Student: What are we starting from?

Tutor: The target is a SPOR domain-containing protein from Halomonas: GRPAEGRPIYLQIAALGSAESAQALKARLQAELSHPVRVEAATGMHRVQVGPLAHAGQVDPVRDELRRAGFDQAFIVNGAP

The binder is a nanobody, numbered sequentially along its chain rather than by an antibody scheme: QVQLVESGGGLVQPGGSLRLSCAASGFTLSNYITGWFRQDPGKEREFVAALLGRPGVTAYADSVKGRFTISRDNAKNTLYLQMNNPKPEDTAVYYCARLLTGNLNPRKGPEAYWGQGTQVTVSS

Co-folded model of the target and the binder:
């Protein structure tokens, strides 16, 4: 479905317990993807996410980019409220 | 049909080394997030190391960084954990896992397919 106004869409690849590991994954993915990769830290976890995506129509193409980069298990998250 | 079989556990002295193996069948190991967890009796499983995706980006628990190395042999569809300089606190049952997602939350354990485990005992 469409995201609510003001809540951007991200695809999350991983939630890691180490900032170092999350930054390494970000660096690897950023070289492969056409959208920004970020690390969002909260409550002891470092979430590696691709986005923001402008609209839901961008999800499937970005998921395909991730699959080609070797990451088949990404899932949609809405941006932080 | 997904099966993970760990081997290579046993008794090791501190400062020694041990290599654990996990033979995977029913899936291609490199297409999934896979890794090693360990468990003391009465506690939740604790994350040790993982390989993320086909490129095999590594992630390690802070407690094992620099001592343990995760790797895989795609031709043999086998995941490895090289345990160098083990300590008594590394004593545990070690489990190989194929994870549904990259959520490595140690408190609840990830949703995964699990092996039966292999015991590692580090003598004090």
């Amino acid at each position: 479905g469409r995201p609510a106004e003001g809540r951007p869409i991200y695809l999350q690849i991983a939630a890691l317990g180490s900032a170092e590991s999350a930054q390494a994954l970000k660096a690897r993915l950023q070289a492969e993807l056409s959208h920004p990769v970020r690390v969002e830290a909260a409550t002891g976890m470092h979430r590696v996410q691709v986005g923001p995506l402008a609209h839901a129509g961008q999800v499937d193409p970005v998921r395909d980019e991730l699959r080609r980069a070797g990451f088949d298990q990404a899932f949609i998250v809405n941006g932080a409220p | 049909q997904v099966q993970l079989v760990e081997s290579g556990g046993g008794l090791v002295q501190p400062g020694g080394s041990l290599r654990l193996s996990c033979a995977a069948s029913g899936f291609t190991l490199s297409n999934y997030i896979t890794g090693w967890f360990r468990q003391d009796p009465g506690k939740e499983r604790e994350f040790v190391a993982a390989l993320l995706g086909r490129p095999g980006v590594t992630a390690y628990a802070d407690s094992v960084k620099g001592r343990f190395t995760i790797s895989r042999d795609n031709a043999k569809n086998t995941l490895y954990l090289q345990m160098n300089n083990p300590k008594p606190e590394d004593t545990a049952v070690y489990y190989c896992a194929r994870l549904l997602t990259g959520n490595l939350n140690p408190r609840k354990g990830p949703e995964a397919y699990w092996g039966q485990g292999t015991q590692v005992t580090v003598s004090s």

Student: Where is the site?

Tutor: It spans the target's strand residues I13 to L16, a helical stretch from E20 to E32, and R67 to Q73, where a helix runs into a loop. All structures and binding outcomes here are computed predictions, not measurements. The starting design, our current lead, has no reliably predicted pose.

Student: What does T101F do in the binder's CDR3?

Tutor: It is expected to hurt. A small polar side chain becomes a large aromatic one, but neither version docks convincingly, so no contact explains the decline.

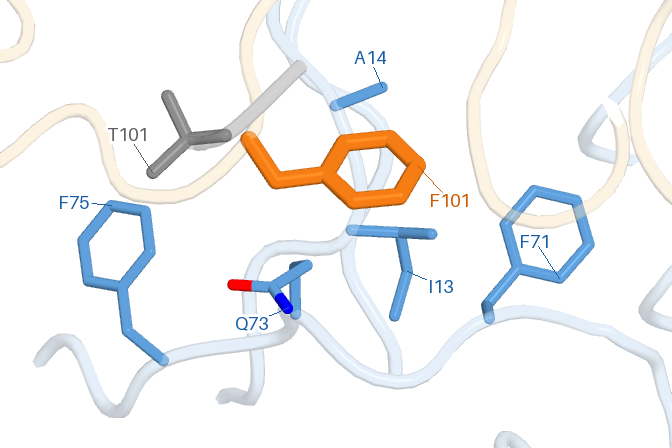
T101F near target I13, F71 and Q73, with the old side chain gray, the new one orange and target residues blue. Only one of the repeated predictions is pictured each time, with dashes for its possible hydrogen bonds; the text follows the consensus of the predictions, so the two can differ.

Student: And R54P, in CDR2?

Tutor: That should hurt too. Proline removes a positive charge and a backbone hydrogen-bond donor, though with both poses uncertain, either explanation is a guess.

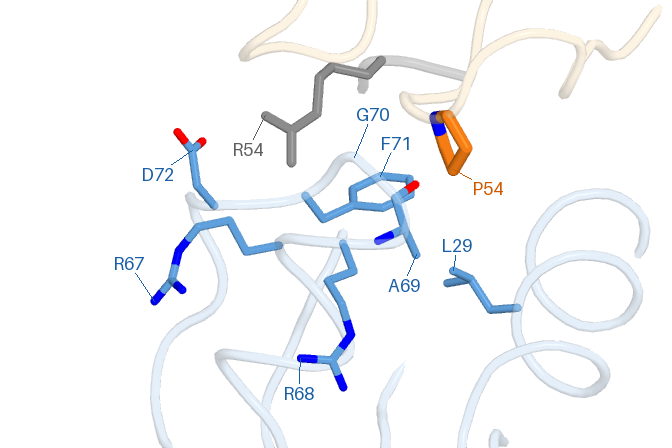
R54P with target L29 and R67 to D72.

Student: What about G102R in CDR3?

Tutor: The prediction is that it hurts. Flexible glycine gives way to a long, charged side chain, and the binder's placement remains unsettled.

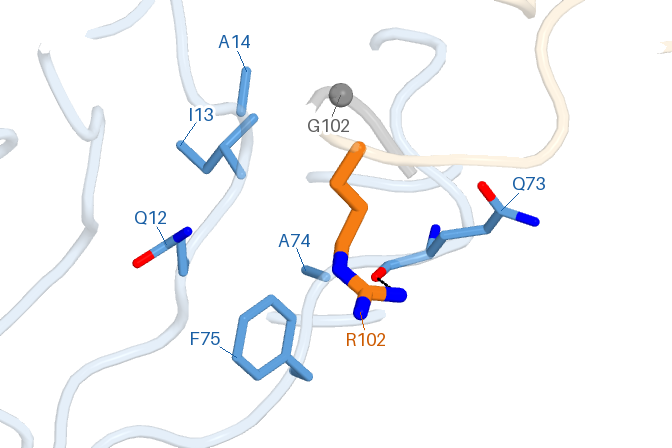
G102R with target Q12 to A14 and Q73 to F75.

Student: How does I33S fare in CDR1?

Tutor: It is expected to make little difference. Exchanging a branched hydrocarbon for a small hydroxyl side chain yields no trustworthy pose.

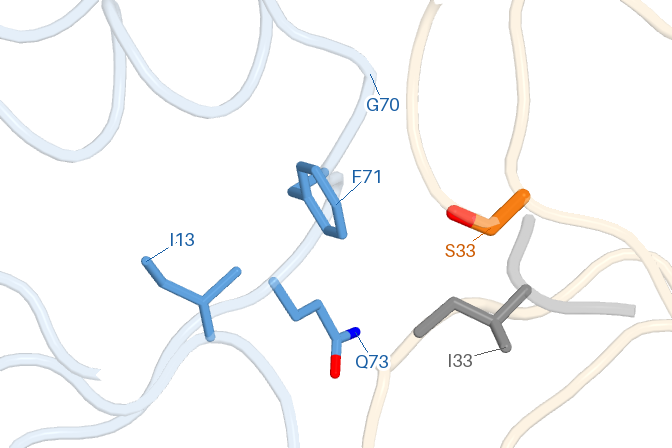
I33S with target I13, G70, F71 and Q73.

Student: What happens with R54Y/V57K/L100Y?

Tutor: Together they are expected to hurt. CDR2 loses one positive charge and gains another, while both it and CDR3 acquire a tyrosine. The docking stays uncertain, and I can't separate the three effects.

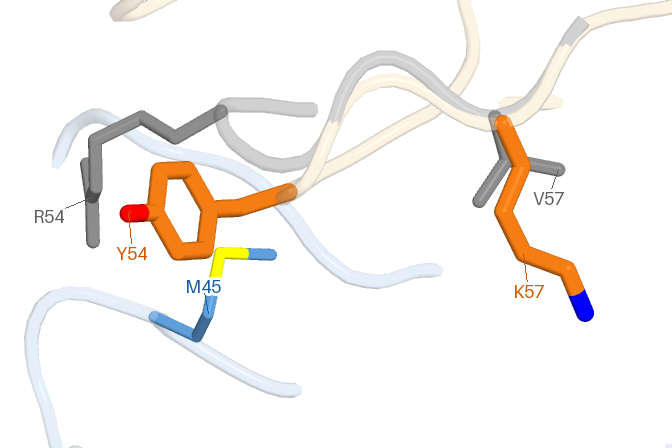
R54Y/V57K with target M45, the old binder laid onto the new pose.

Student: And A59Q, in CDR2?

Tutor: Predicted binding is hurt. Glutamine offers more reach and hydrogen bonding than alanine, but there is no dependable interface in which to trace the cause.

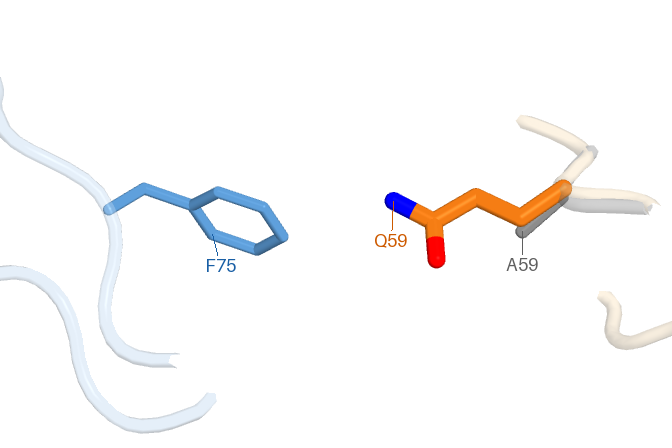
A59Q with target F75, the old binder laid onto the new pose.

Student: What does R54L do?

Tutor: It is expected to hurt. Leucine makes this CDR2 position hydrophobic and uncharged, and the pose is still too doubtful to say why that matters.

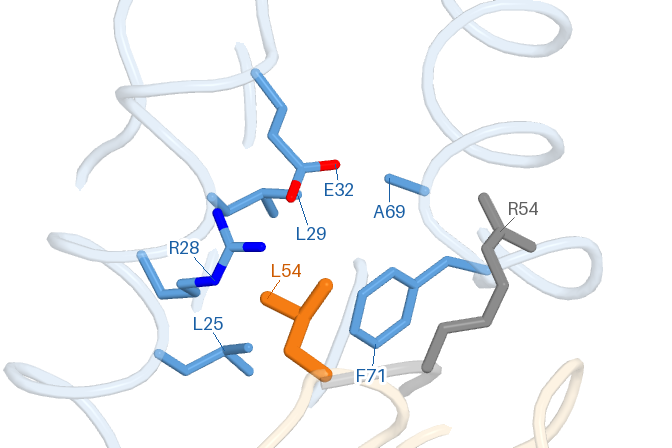
R54L with target L25, R28, E32 and A69, the old binder laid onto the new pose.

Student: How about I33S/P55V/T58E, across CDR1 and CDR2?

Tutor: This is expected to help greatly, and it becomes the current lead. A well-defined pose appears. The binder's S33 hydrogen-bonds to the backbone of target G70, including a backbone-to-backbone bond. V55 rests against target R28 and shares a backbone hydrogen bond with it, while E58 has one with target S21.

Removing proline may free CDR2 to fit the helix. Since I33S alone changed little, at least one CDR2 replacement seems necessary, but I can't say which.

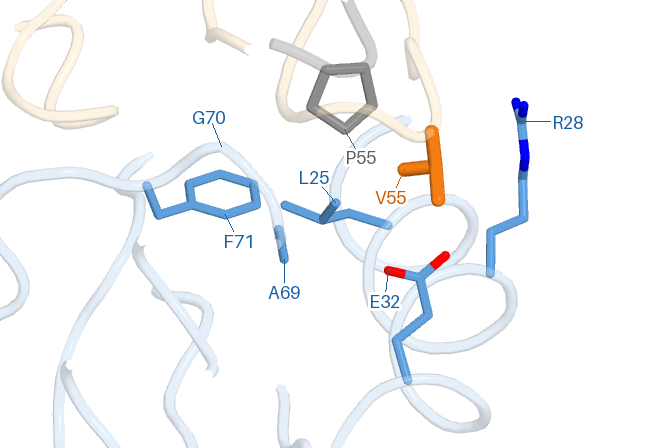
P55V with target L25, R28, E32 and A69 to F71.

Student: From that lead, what does Y32S/G53S/V55T do?

Tutor: It should hurt badly. In the lead, CDR1's Y32 lies against target D72, while in CDR2, G53 grazes target A69 to F71 and V55 meets target R28. With three small polar residues there, the pose becomes unreliable. Lost packing or crowding at 53 could be responsible.

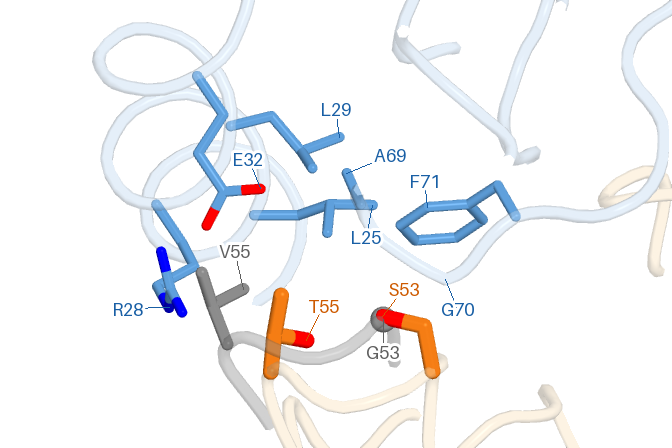
V55T/G53S with target L25, R28, E32 and A69 to F71.

Student: And R54H?

Tutor: We expect it to hurt considerably. Histidine keeps the backbone hydrogen bond with target A69 but loses arginine's packing against that residue. Being shorter and mostly neutral, it probably substitutes poorly at the end of this helix.

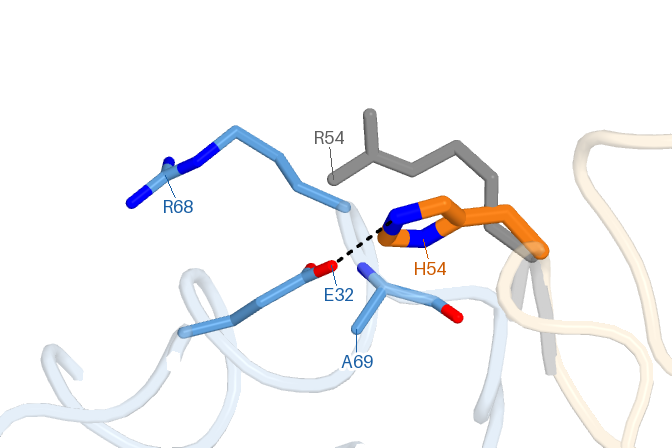
R54H with target E32, R68 and A69.

Student: What comes of R54Y/V55F/G102D?

Tutor: The combination is expected to hurt severely. The lead's R54 and V55 engage target A69 and R28, and its G102 pairs with the backbone of target I13 and A15. With two rings and an acid in their places, no credible pose remains. Any of the three might contribute.

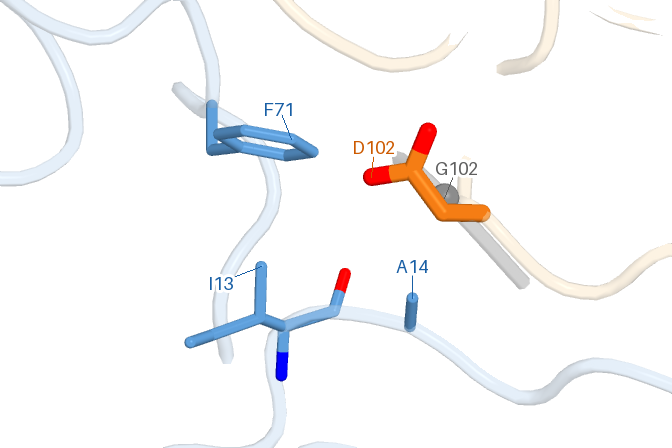
G102D with target I13, A14 and F71.

Student: What about V55F alone?

Tutor: It is predicted to hurt a great deal. Phenylalanine touches more of the target, reaching L29, E32 and A69 as well as R28, but the backbone hydrogen bond with R28 disappears. So do the bonds from binder S33 to target G70 and binder L100 to target Q73. The ring seems to gain local packing by displacing the other loops.

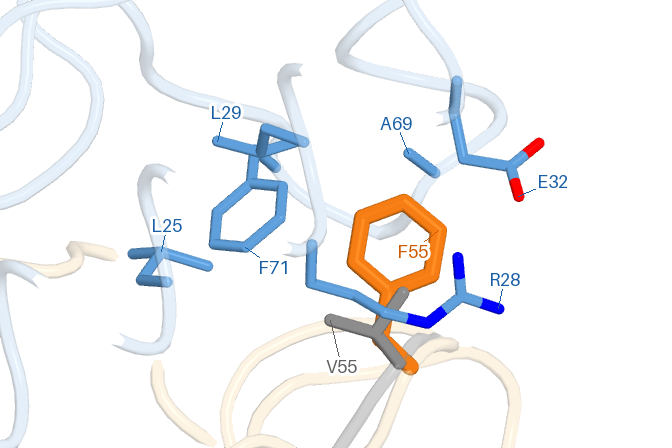
V55F with target L25, R28, L29, E32, A69 and F71.

Student: How does Y32R fare in CDR1?

Tutor: It is expected to help, and this design takes over as the current lead. Tyrosine simply lay against target D72. Arginine forms a salt bridge with that acid and hydrogen-bonds to the backbone of target R67. Its length and positive tip appear well matched to these two partners.

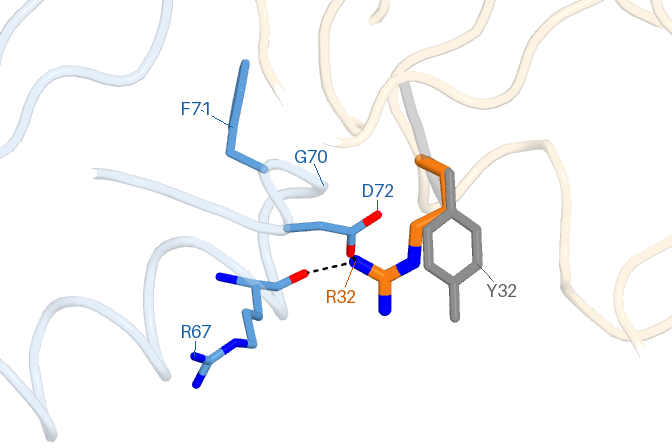
Y32R with target R67 and G70 to D72.

Student: And V55I?

Tutor: That should hurt substantially. Isoleucine keeps valine's packing and backbone hydrogen bond with target R28, and binder K65 even gains a salt bridge with target E20. The contacts don't explain the loss, though the extra carbon may disturb a close fit.

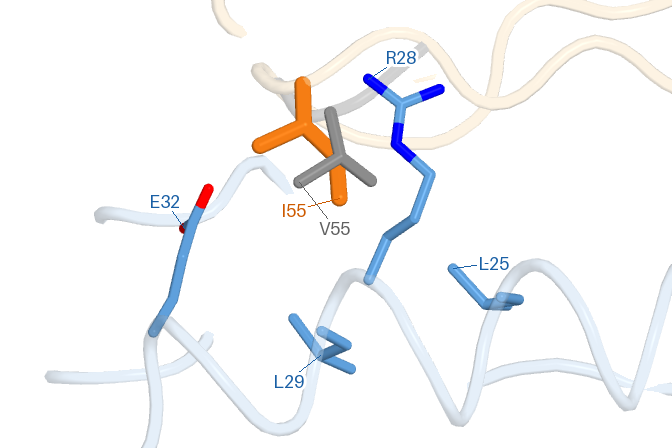
V55I with target L25, R28, L29 and E32.

Student: What does G53E do in CDR2?

Tutor: Expect it to hurt heavily. Glycine only brushes target A69, G70 and F71, and with glutamate the binder has no convincing placement. There may be no room for a charged side chain, or the loop may need glycine's flexibility.

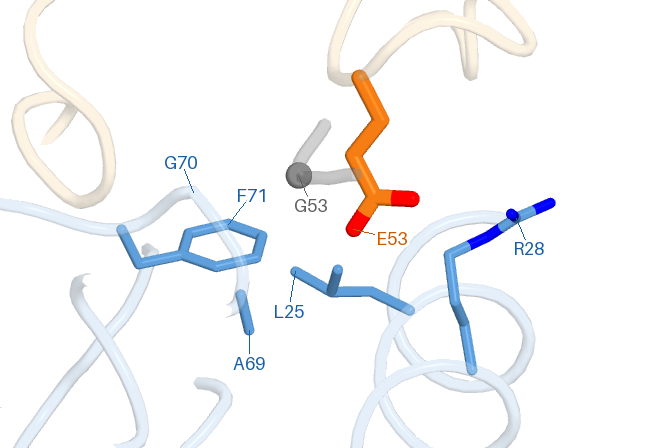
G53E with target L25, R28 and A69 to F71.

Student: And L100D in CDR3?

Tutor: Predicted binding is hurt sharply. Leucine packs against target D72 and Q73. Aspartate retains the backbone bond with Q73, but gives up the packing and puts a negative charge beside D72. Binder R32 and S33 also lose their hydrogen bonds to target R67 and G70, suggesting that repulsion unsettles CDR1 too.

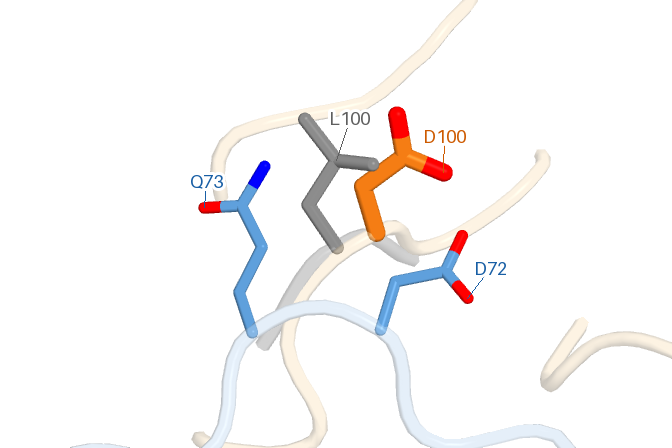
L100D with target D72 and Q73.

Student: What about G102V?

Tutor: It is expected to help, giving a new current lead. Glycine made backbone hydrogen bonds with target I13 and A15. Valine keeps only the A15 bond but adds packing against target A14 and F71, and binder N105 now meets target M45. A compact hydrophobic group seems to suit this nonpolar patch, which may also bear on the earlier result with long, charged arginine.

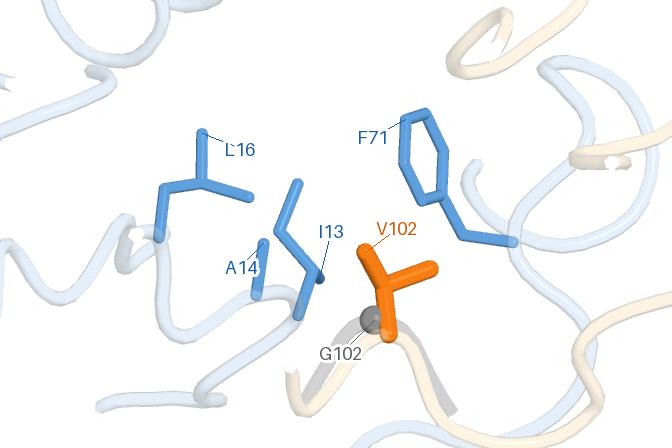
G102V with target I13, A14, L16 and F71.

Student: How does S33W turn out in CDR1?

Tutor: It is expected to hurt greatly. Serine makes two hydrogen bonds with the backbone of target G70, whereas tryptophan leaves the pose in doubt. Its bulk probably prevents such a close approach.

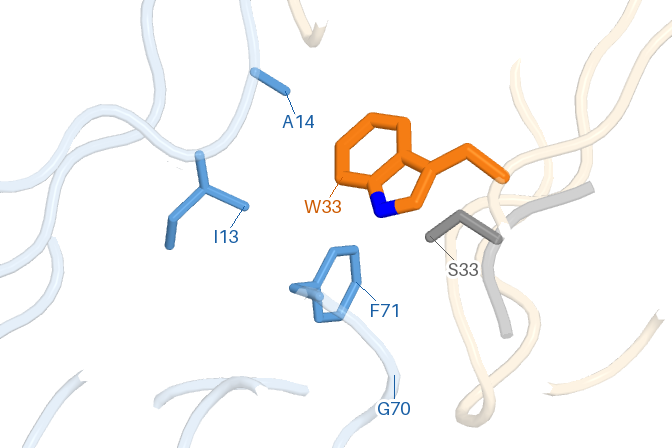
S33W with target I13, A14, G70 and F71.

Student: And N103P in CDR3?

Tutor: Predicted binding stays about level, so the current lead stands. Asparagine and proline both make only glancing contact with target A15, which suggests this side chain contributes little.

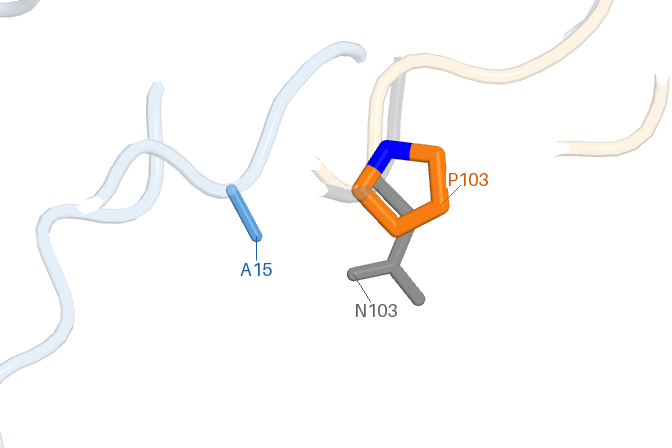
N103P with target A15.

Student: Which design is best overall?

Tutor: The one carrying Y32R/I33S/P55V/T58E/G102V, predicted to bind far better than the start and with a confidently modelled interface: QVQLVESGGGLVQPGGSLRLSCAASGFTLSNRSTGWFRQDPGKEREFVAALLGRVGVEAYADSVKGRFTISRDNAKNTLYLQMNNPKPEDTAVYYCARLLTVNLNPRKGPEAYWGQGTQVTVSS

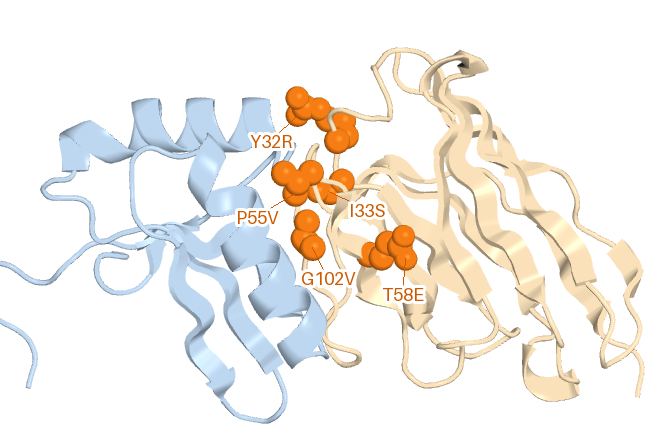
The final complex, with the target pale blue, the binder pale orange and side chains that differ from the start as orange spheres.

Student: So what does this target want from a binder?

Tutor: The predictions favor backbone pairing supported by closely fitted side chains. Around target D72 they favor positive charge, from binder R32 and R98, alongside hydrophobic L100. A small serine at binder 33 suits the approach to target G70.

In CDR2, they favor glycine at 53, valine at 55 against target R28, and arginine at 54, which in the final model bonds to the backbone of target R68 and A69 and forms a salt bridge with target E32. Binder L52 and V57 pack around target L25, though neither was tested alone.

Along the target's strand, they favor compact, hydrophobic valine at binder 102, with V102 and L104 both pairing with the backbone of target A15. Binder 103 tolerates proline.

The predictions argue against an acid at binder 53 or 100, a bulky ring at 33, and anything larger than valine tried at 55. Extra contacts are a poor bargain when they cost the backbone hydrogen bonds that appear to hold the loops in place.